The target was translation initiation factor 5A from Methanosphaera stadtmanae.

Target sequence: MATKVAEIKTLKQGKYLVLGGEASKITSISTSSPGKHGAAKARIEAVGIFDNQKRSLVKPVNAKVDIPIIDKRVGQVLAIMGEEVQLMDLETYETIDLPIPEDLKGDIAEGKEVEYIEAMGNMKIMRTKGGN

Starting minibinder sequence: SEKEEVVEIDGFTLKIRYERTDEGVLVEYELKKEDGEPVLHVQKEFPNMKEAREFRKGLEQEIREFIREYRAEEAQ

This is the structural model for those sequences.
């Protein structure tokens, strides 16, 4: 199951939704009441987790959107291979190769634990975990 | 806790709250009518406090414009 459905009114900054077919993190959300007519509207700005593209949506607060199911995992760096690292998932013990995010290049080292996510068929290293 | 501001604008009450996060600064603000009815609620992330402060400098004018439009629509 890659997504679930929710009403926009349940969303807040820092949560996720699917926009343009991409899992996206909400950076701005506003809700305004009309003065006389219509339902309250929400304006959402979000950034694609995997493509870093900005997207927006304006819909009534009771509109339904898809929510990506985010699988958060921890892996240990086994090897550094140029622009990628080989990780061992600490729960499944499977190995995977993932690109090193630009903002983490100085922080990645063999033996370090990293948090990575899987959503809608894509994976990304999100942050290093402290001190290991 | 982070700081909270309360500002009266054209009879409405604007509450603004700031929260530091691992990813930056979250600015949350809500505008209420004289009777307490909420008419606008916004949560917006900024990379740092400097950018949040720059946003704050223009916020009251944006709120005055929102109130003007809100009142015009209410009168229809």
């Amino acid at each position: 199951m890659a997504t679930k459905v929710a009403e926009i009114k349940t969303l807040k900054q820092g949560k996720y939704l699917v926009l343009g077919g991409e899992a996206s993190k909400i950076t701005s959300i506003s809700t305004s009441s009309p003065g006389k007519h219509g339902a309250a509207k929400a304006r959402i700005e979000a950034v694609g987790i995997f493509d870093n593209q900005k997207r927006s949506l304006v819909k009534p607060v009771n509109a339904k959107v898809d929510i990506p199911i985010i699988d958060k995992r921890v892996g240990q760096v086994l090897a550094i291979m140029g622009e990628e690292v080989q990780l061992m998932d600490l729960e499944t013990y499977e190995t995977i190769d993932l690109p090193i995010p630009e903002d983490l290049k100085g922080d990645i080292a063999e033996g370090k634990e990293v948090e990575y996510i899987e959503a809608m068929g894509n994976m990304k290293i999100m942050r290093t975990k402290g001190g290991n | 806790s982070e700081k909270e501001e309360v500002v009266e604008i054209d009879g409405f009450t604007l509450k603004i709250r700031y929260e530091r996060t691992d990813e930056g600064v979250l600015v949350e603000y809500e505008l209420k009518k004289e009777d307490g009815e909420p008419v606008l609620h916004v949560q917006k992330e900024f990379p740092n406090m400097k950018e949040a402060r720059e946003f704050r400098k223009g916020l009251e004018q944006e709120i005055r414009e929102f109130i003007r439009e809100y009142r015009a629509e209410e009168a229809q």

All structures and binding effects described here came from computation rather than measurement.

## Step 1: E74L

With E74L, the modelled complex seemed about as tightly bound as the starting design, which remained the reference. Glu74, on the binder's helix, lay against target Gly35, and leucine did the same. This contact apparently did not need a negative charge.

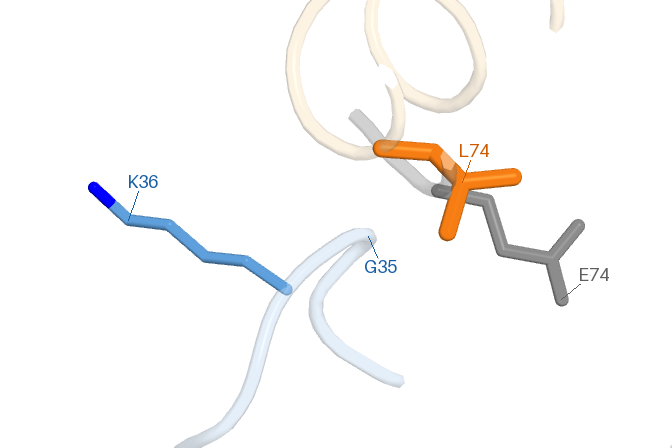
E74L beside target Gly35 and Lys36, with the old side chain in gray, the new one in orange and target residues in blue. Throughout, dashed lines are the polar contacts of just the one model drawn; the description keeps to bonds found in a majority of the models.

## Step 2: E74D

Placed in the reference, E74D appeared inconsequential for predicted binding. The shorter Asp74 still touched target Gly35, and its backbone formed a hydrogen bond to Lys36. Elsewhere, binder Tyr70 lost contact with target Pro34, so gains and losses may have cancelled. The replacement was not kept.

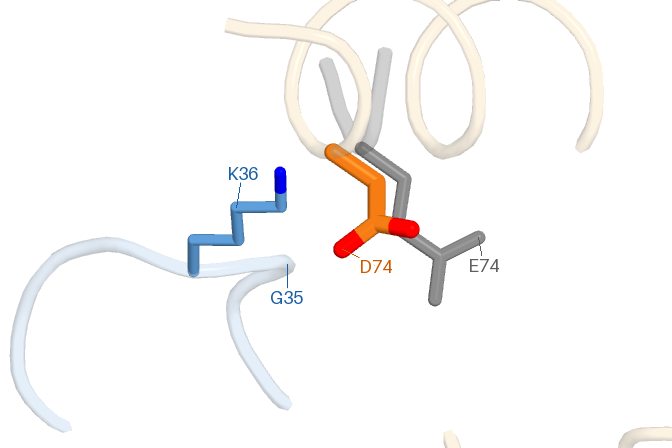
E74D beside target Gly35 and Lys36.

## Step 3: E74H

Compared with the reference, E74H produced far looser predicted binding and was discarded. The binder could not be placed reliably on the target, leaving no contacts to explain why histidine fared so differently from leucine and aspartate.

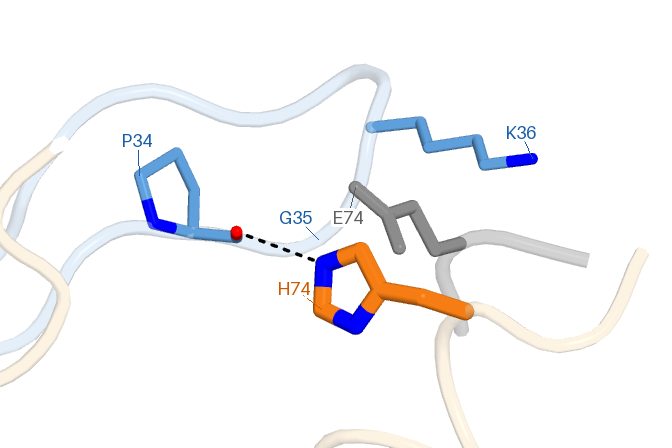
E74H with target Pro34, Gly35 and Lys36.

## Step 4: L40K

The computed outcome of L40K for engagement of the target was an improvement. On the binder's fourth strand, which paired with a target strand, Leu40 had rested against target Ser32; Lys40 hydrogen-bonded to it. A longer side chain bearing a polar group may suit this hydroxyl-rich surface better than leucine. The binder's helix also gained contacts with target Ser33, Gly35 and Lys36. This variant became the reference.

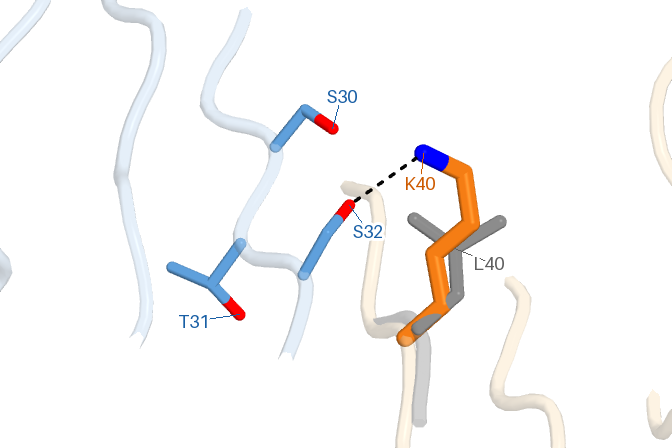
L40K opposite target Ser30, Thr31 and Ser32.

## Step 5: Y70F

With Y70F, the complex was predicted to be about as tightly bound as the reference. Phenylalanine at this helix position covered target Ser33, Pro34 and Gly35 just as tyrosine had, suggesting that the hydroxyl contributed little. Tyr70 was retained.

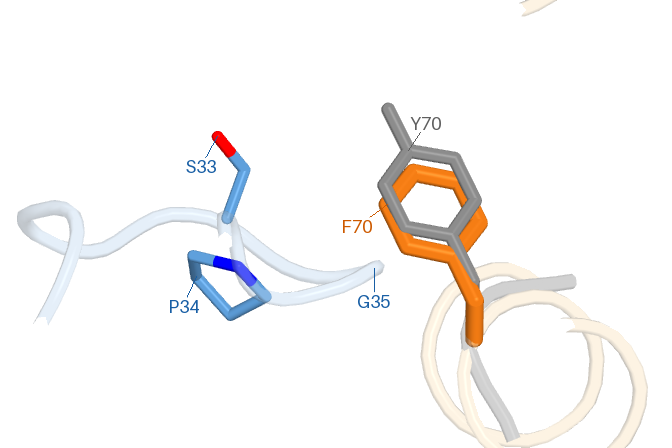
Y70F with target Ser33, Pro34 and Gly35.

## Step 6: P38L + E74N

Introduced into the reference, P38L + E74N appeared unfavorable to predicted binding. Pro38, in a binder loop, had only grazed target Ser33, and leucine found no lasting partner. Asn74 kept the contact with target Gly35 and added hydrogen bonds to the backbone of Pro34 and Lys36. However, binder Lys40 lost its hydrogen bond to target Ser32, and binder Tyr70 its contact with Ser33. The loss could not be assigned to either replacement, and neither was kept.

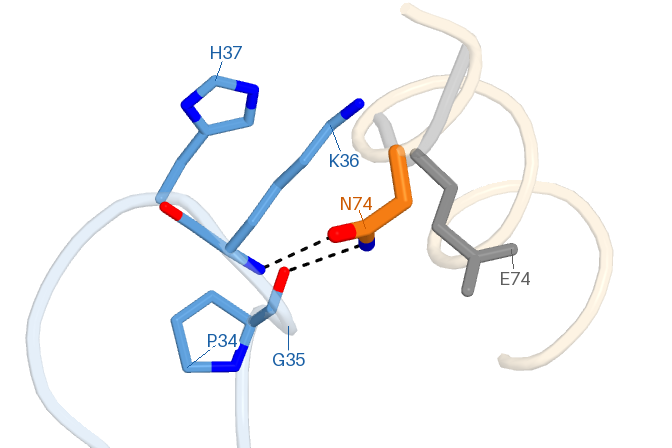
E74N beside target Pro34 to His37.

## Step 7: H41T + E73D

Relative to the reference, H41T + E73D gave tighter computed binding. On the fourth strand, Thr41 preserved the backbone pairing with target Thr31 and also bonded to that residue through its hydroxyl. On the helix, Glu73 had touched target Gly35 and Lys36 and hydrogen-bonded to the Gly35 backbone. Asp73 bonded to the backbone of Gly35, Lys36 and His37, and to the His37 side chain.

The shorter side chain plausibly placed its carboxylate where the loop's amide groups could converge on it, although the two replacements were not separated. Both entered the new reference.

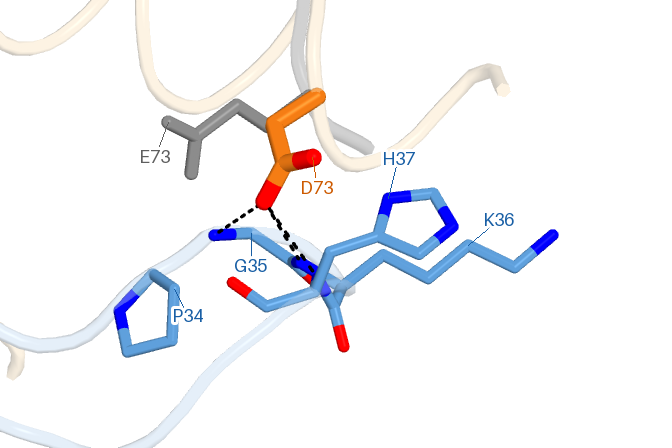
E73D beside target Pro34 to His37.

## Step 8: K44G + D73Y

The predicted outcome of K44G + D73Y for target engagement was a large loss, and the pair was dropped. Binder Lys44, on the fourth strand, had touched target Ser28 and formed a salt bridge with target Glu45. Glycine removed that side chain and generally destabilizes strands, while tyrosine removed the carboxylate that held the target loop. Either could have been responsible, as no dependable bound arrangement emerged.

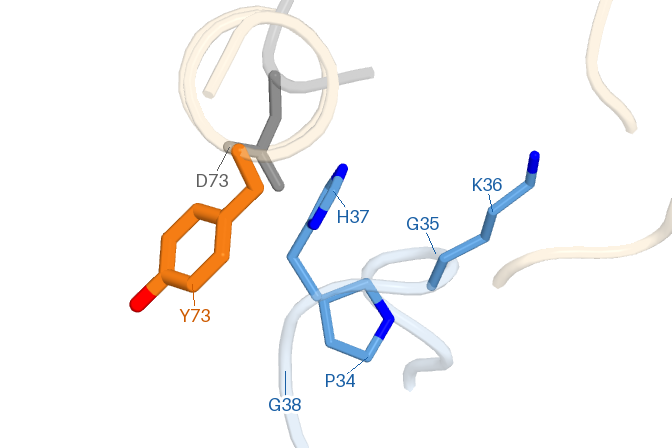
D73Y with target Pro34 to Gly38.

## Step 9: F66Q

With F66Q, the modelled complex seemed far more loosely bound than the reference. Phe66, on the helix, had leaned on target Ser32, whereas glutamine made no consistent contact. Binder Tyr70 and Asp73 also lost some of their target contacts, so the ring may have helped position the helix. Phe66 stayed.

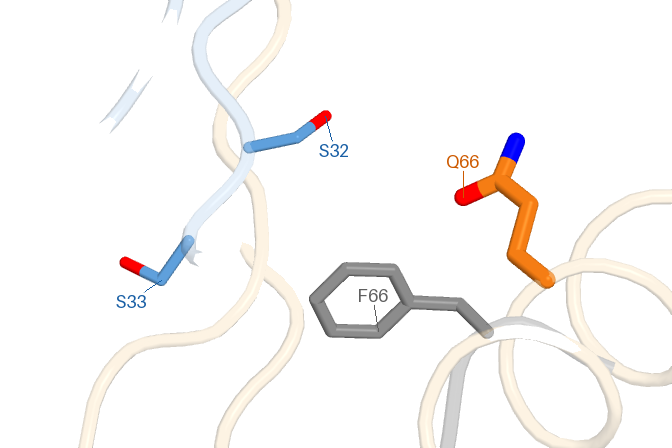
F66Q near target Ser32 and Ser33.

## Step 10: D73W

In the reference, D73W appeared strongly unfavorable to computed binding and was rejected. Tryptophan lay against target Pro34 and His37 but made none of aspartate's hydrogen bonds. Added nonpolar surface seemed a poor substitute for a compact acceptor facing the loop backbone.

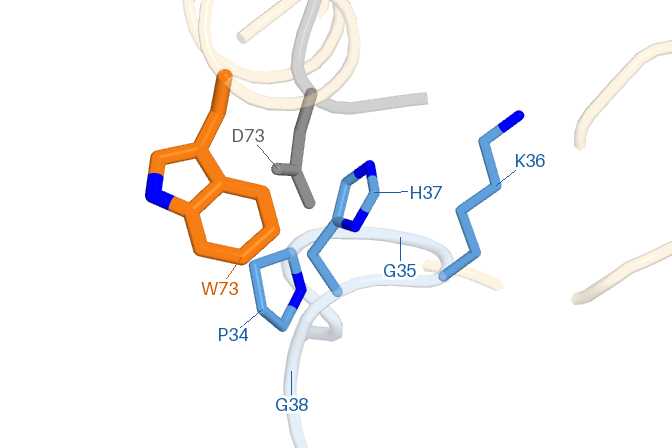
D73W with target Pro34 to Gly38.

## Step 11: D73Y

D73Y alone produced far looser predicted binding than the reference. Tyrosine touched target Pro34 and His37 and bonded to the His37 backbone, but the hydrogen bonds to Gly35 and Lys36 disappeared. This replacement was therefore enough for a large loss like that in step 8, leaving the effect of K44G unknown. Asp73 was retained.

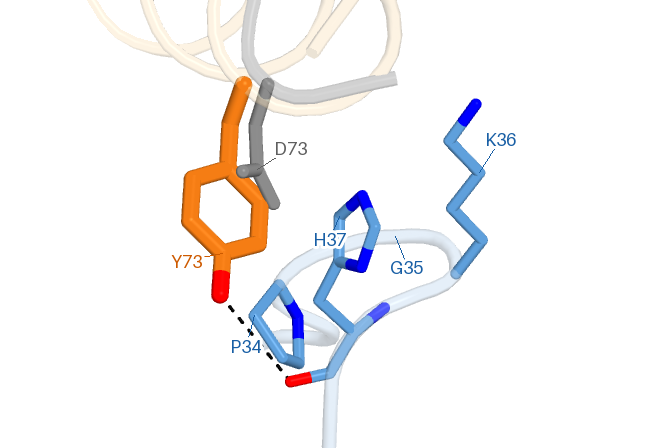
D73Y beside target Pro34 to His37.

## Step 12: Y70F

The computed outcome of Y70F, now alongside binder Thr41 and Asp73, was essentially no change in engagement. The ring again covered target Ser33, Pro34 and Gly35, supporting the inference that its hydroxyl was dispensable. The reference was unchanged.

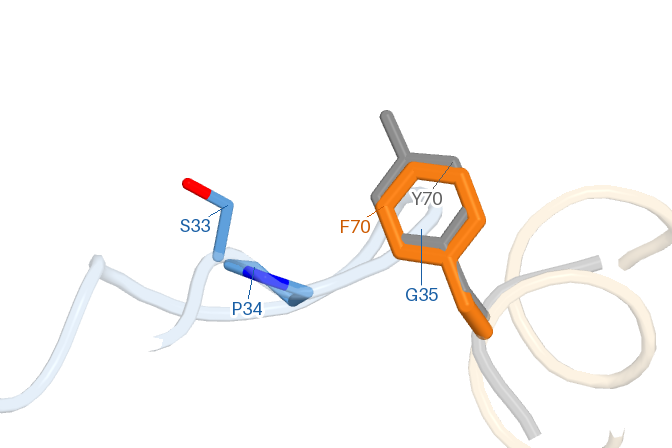
Y70F against target Ser33, Pro34 and Gly35.

## Step 13: L26Q + Y70S

With L26Q + Y70S, the complex was predicted to be far more loosely bound than the reference. On the binder's third strand, Gln26 kept leucine's contact with target Gln13 and added a hydrogen bond. Ser70 lost the ring's hold on target Ser33 to Gly35, and binder Asp73 disengaged from Gly35. The missing ring seemed the likelier cause, but neither replacement was tested alone. Both were discarded.

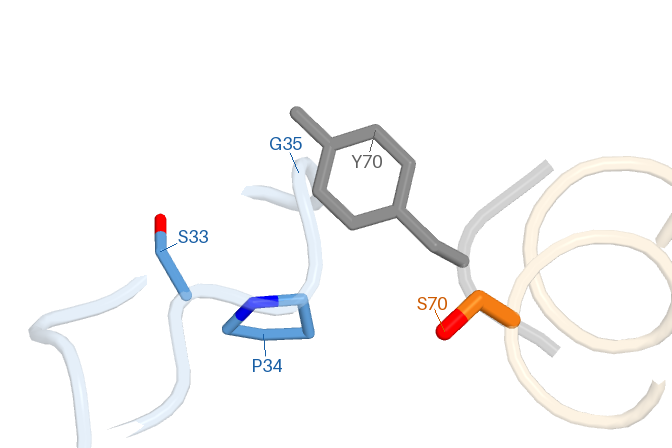
Y70S with target Ser33, Pro34 and Gly35.

## Step 14: V42L

Placed in the reference, V42L seemed slightly favorable to predicted binding and was carried forward. Valine and leucine at this fourth-strand position both rested on target Ser30. Leucine may have filled the space a little better, but the unchanged contacts did not explain the gain.

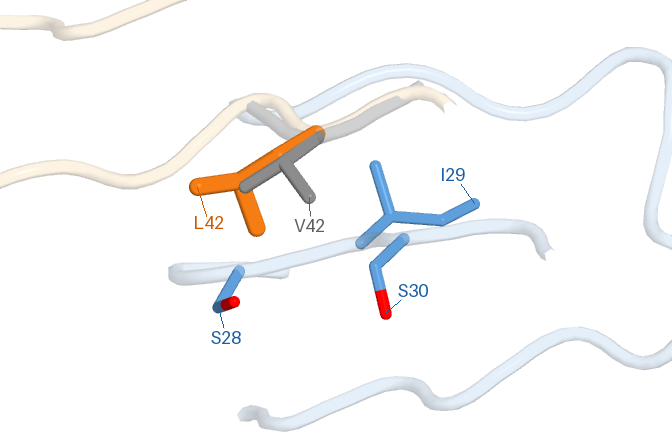
V42L opposite target Ser28, Ile29 and Ser30.

## Step 15: K40W

Compared with the updated reference, K40W produced roughly equivalent computed binding. Tryptophan lay against target Ser32 in place of lysine's hydrogen bond, and binder Glu45 gained a hydrogen bond to target Gln13. The Ser32 bond thus appeared replaceable, and may not have been the sole source of the gain in step 4. Lys40 was kept.

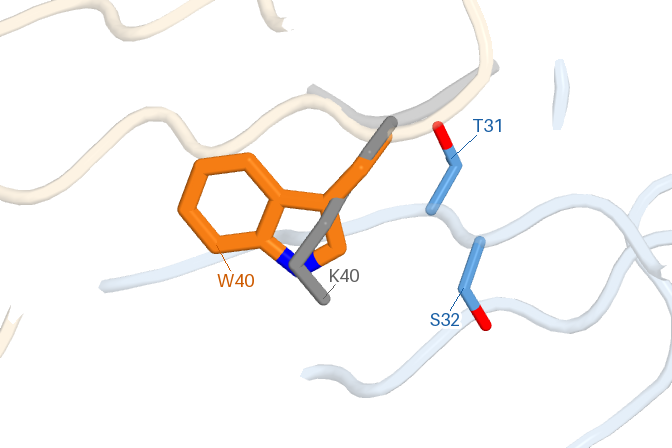
K40W opposite target Thr31 and Ser32.

## Final design and target preferences

The best design was that of step 14, carrying L40K + H41T + V42L + E73D. It was predicted to bind far better than the starting design, with a confidently modelled interface.

Final sequence: SEKEEVVEIDGFTLKIRYERTDEGVLVEYELKKEDGEPVKTLQKEFPNMKEAREFRKGLEQEIREFIREYRADEAQ

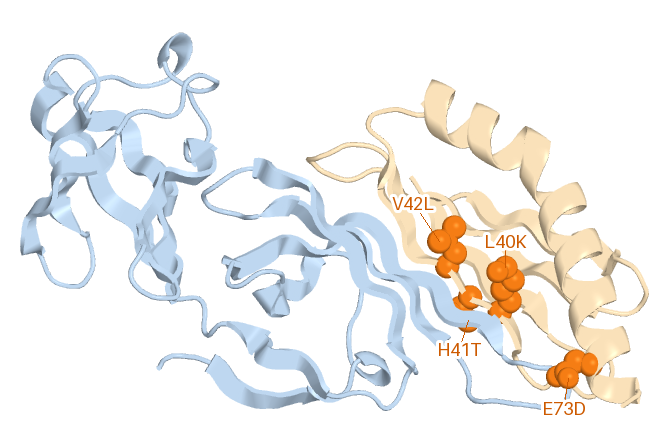
The final complex, with the target in pale blue, the binder in pale orange and side chains differing from the start as orange spheres.

The predictions favored a binder that paired a strand with the target and set a helix against the adjoining loop. Binder residues 39, 41, 43 and 45 made backbone hydrogen bonds with target Ser33, Thr31, Ile29 and Thr27, respectively. Along this strand, lysine or tryptophan served at position 40, leucine was slightly preferred at 42, and threonine at 41 was part of a favorable pair. Nearby, binder Glu23 formed a salt bridge with target Lys25, and binder Leu26 touched target Gln13.

On the binder's helix, the predictions favored a short acidic side chain at 73 to bond with target Gly35 to His37, and either tyrosine or phenylalanine at 70 to cover Ser33 to Gly35. Phenylalanine was preferred at binder position 66, perhaps as structural support, since it was not among the final design's direct contacts. Position 74 tolerated glutamate, aspartate or leucine. The changes to avoid, by these predictions, were bulky aromatics at 73, glutamine at 66, histidine at 74 and, less certainly, loss of the ring at 70.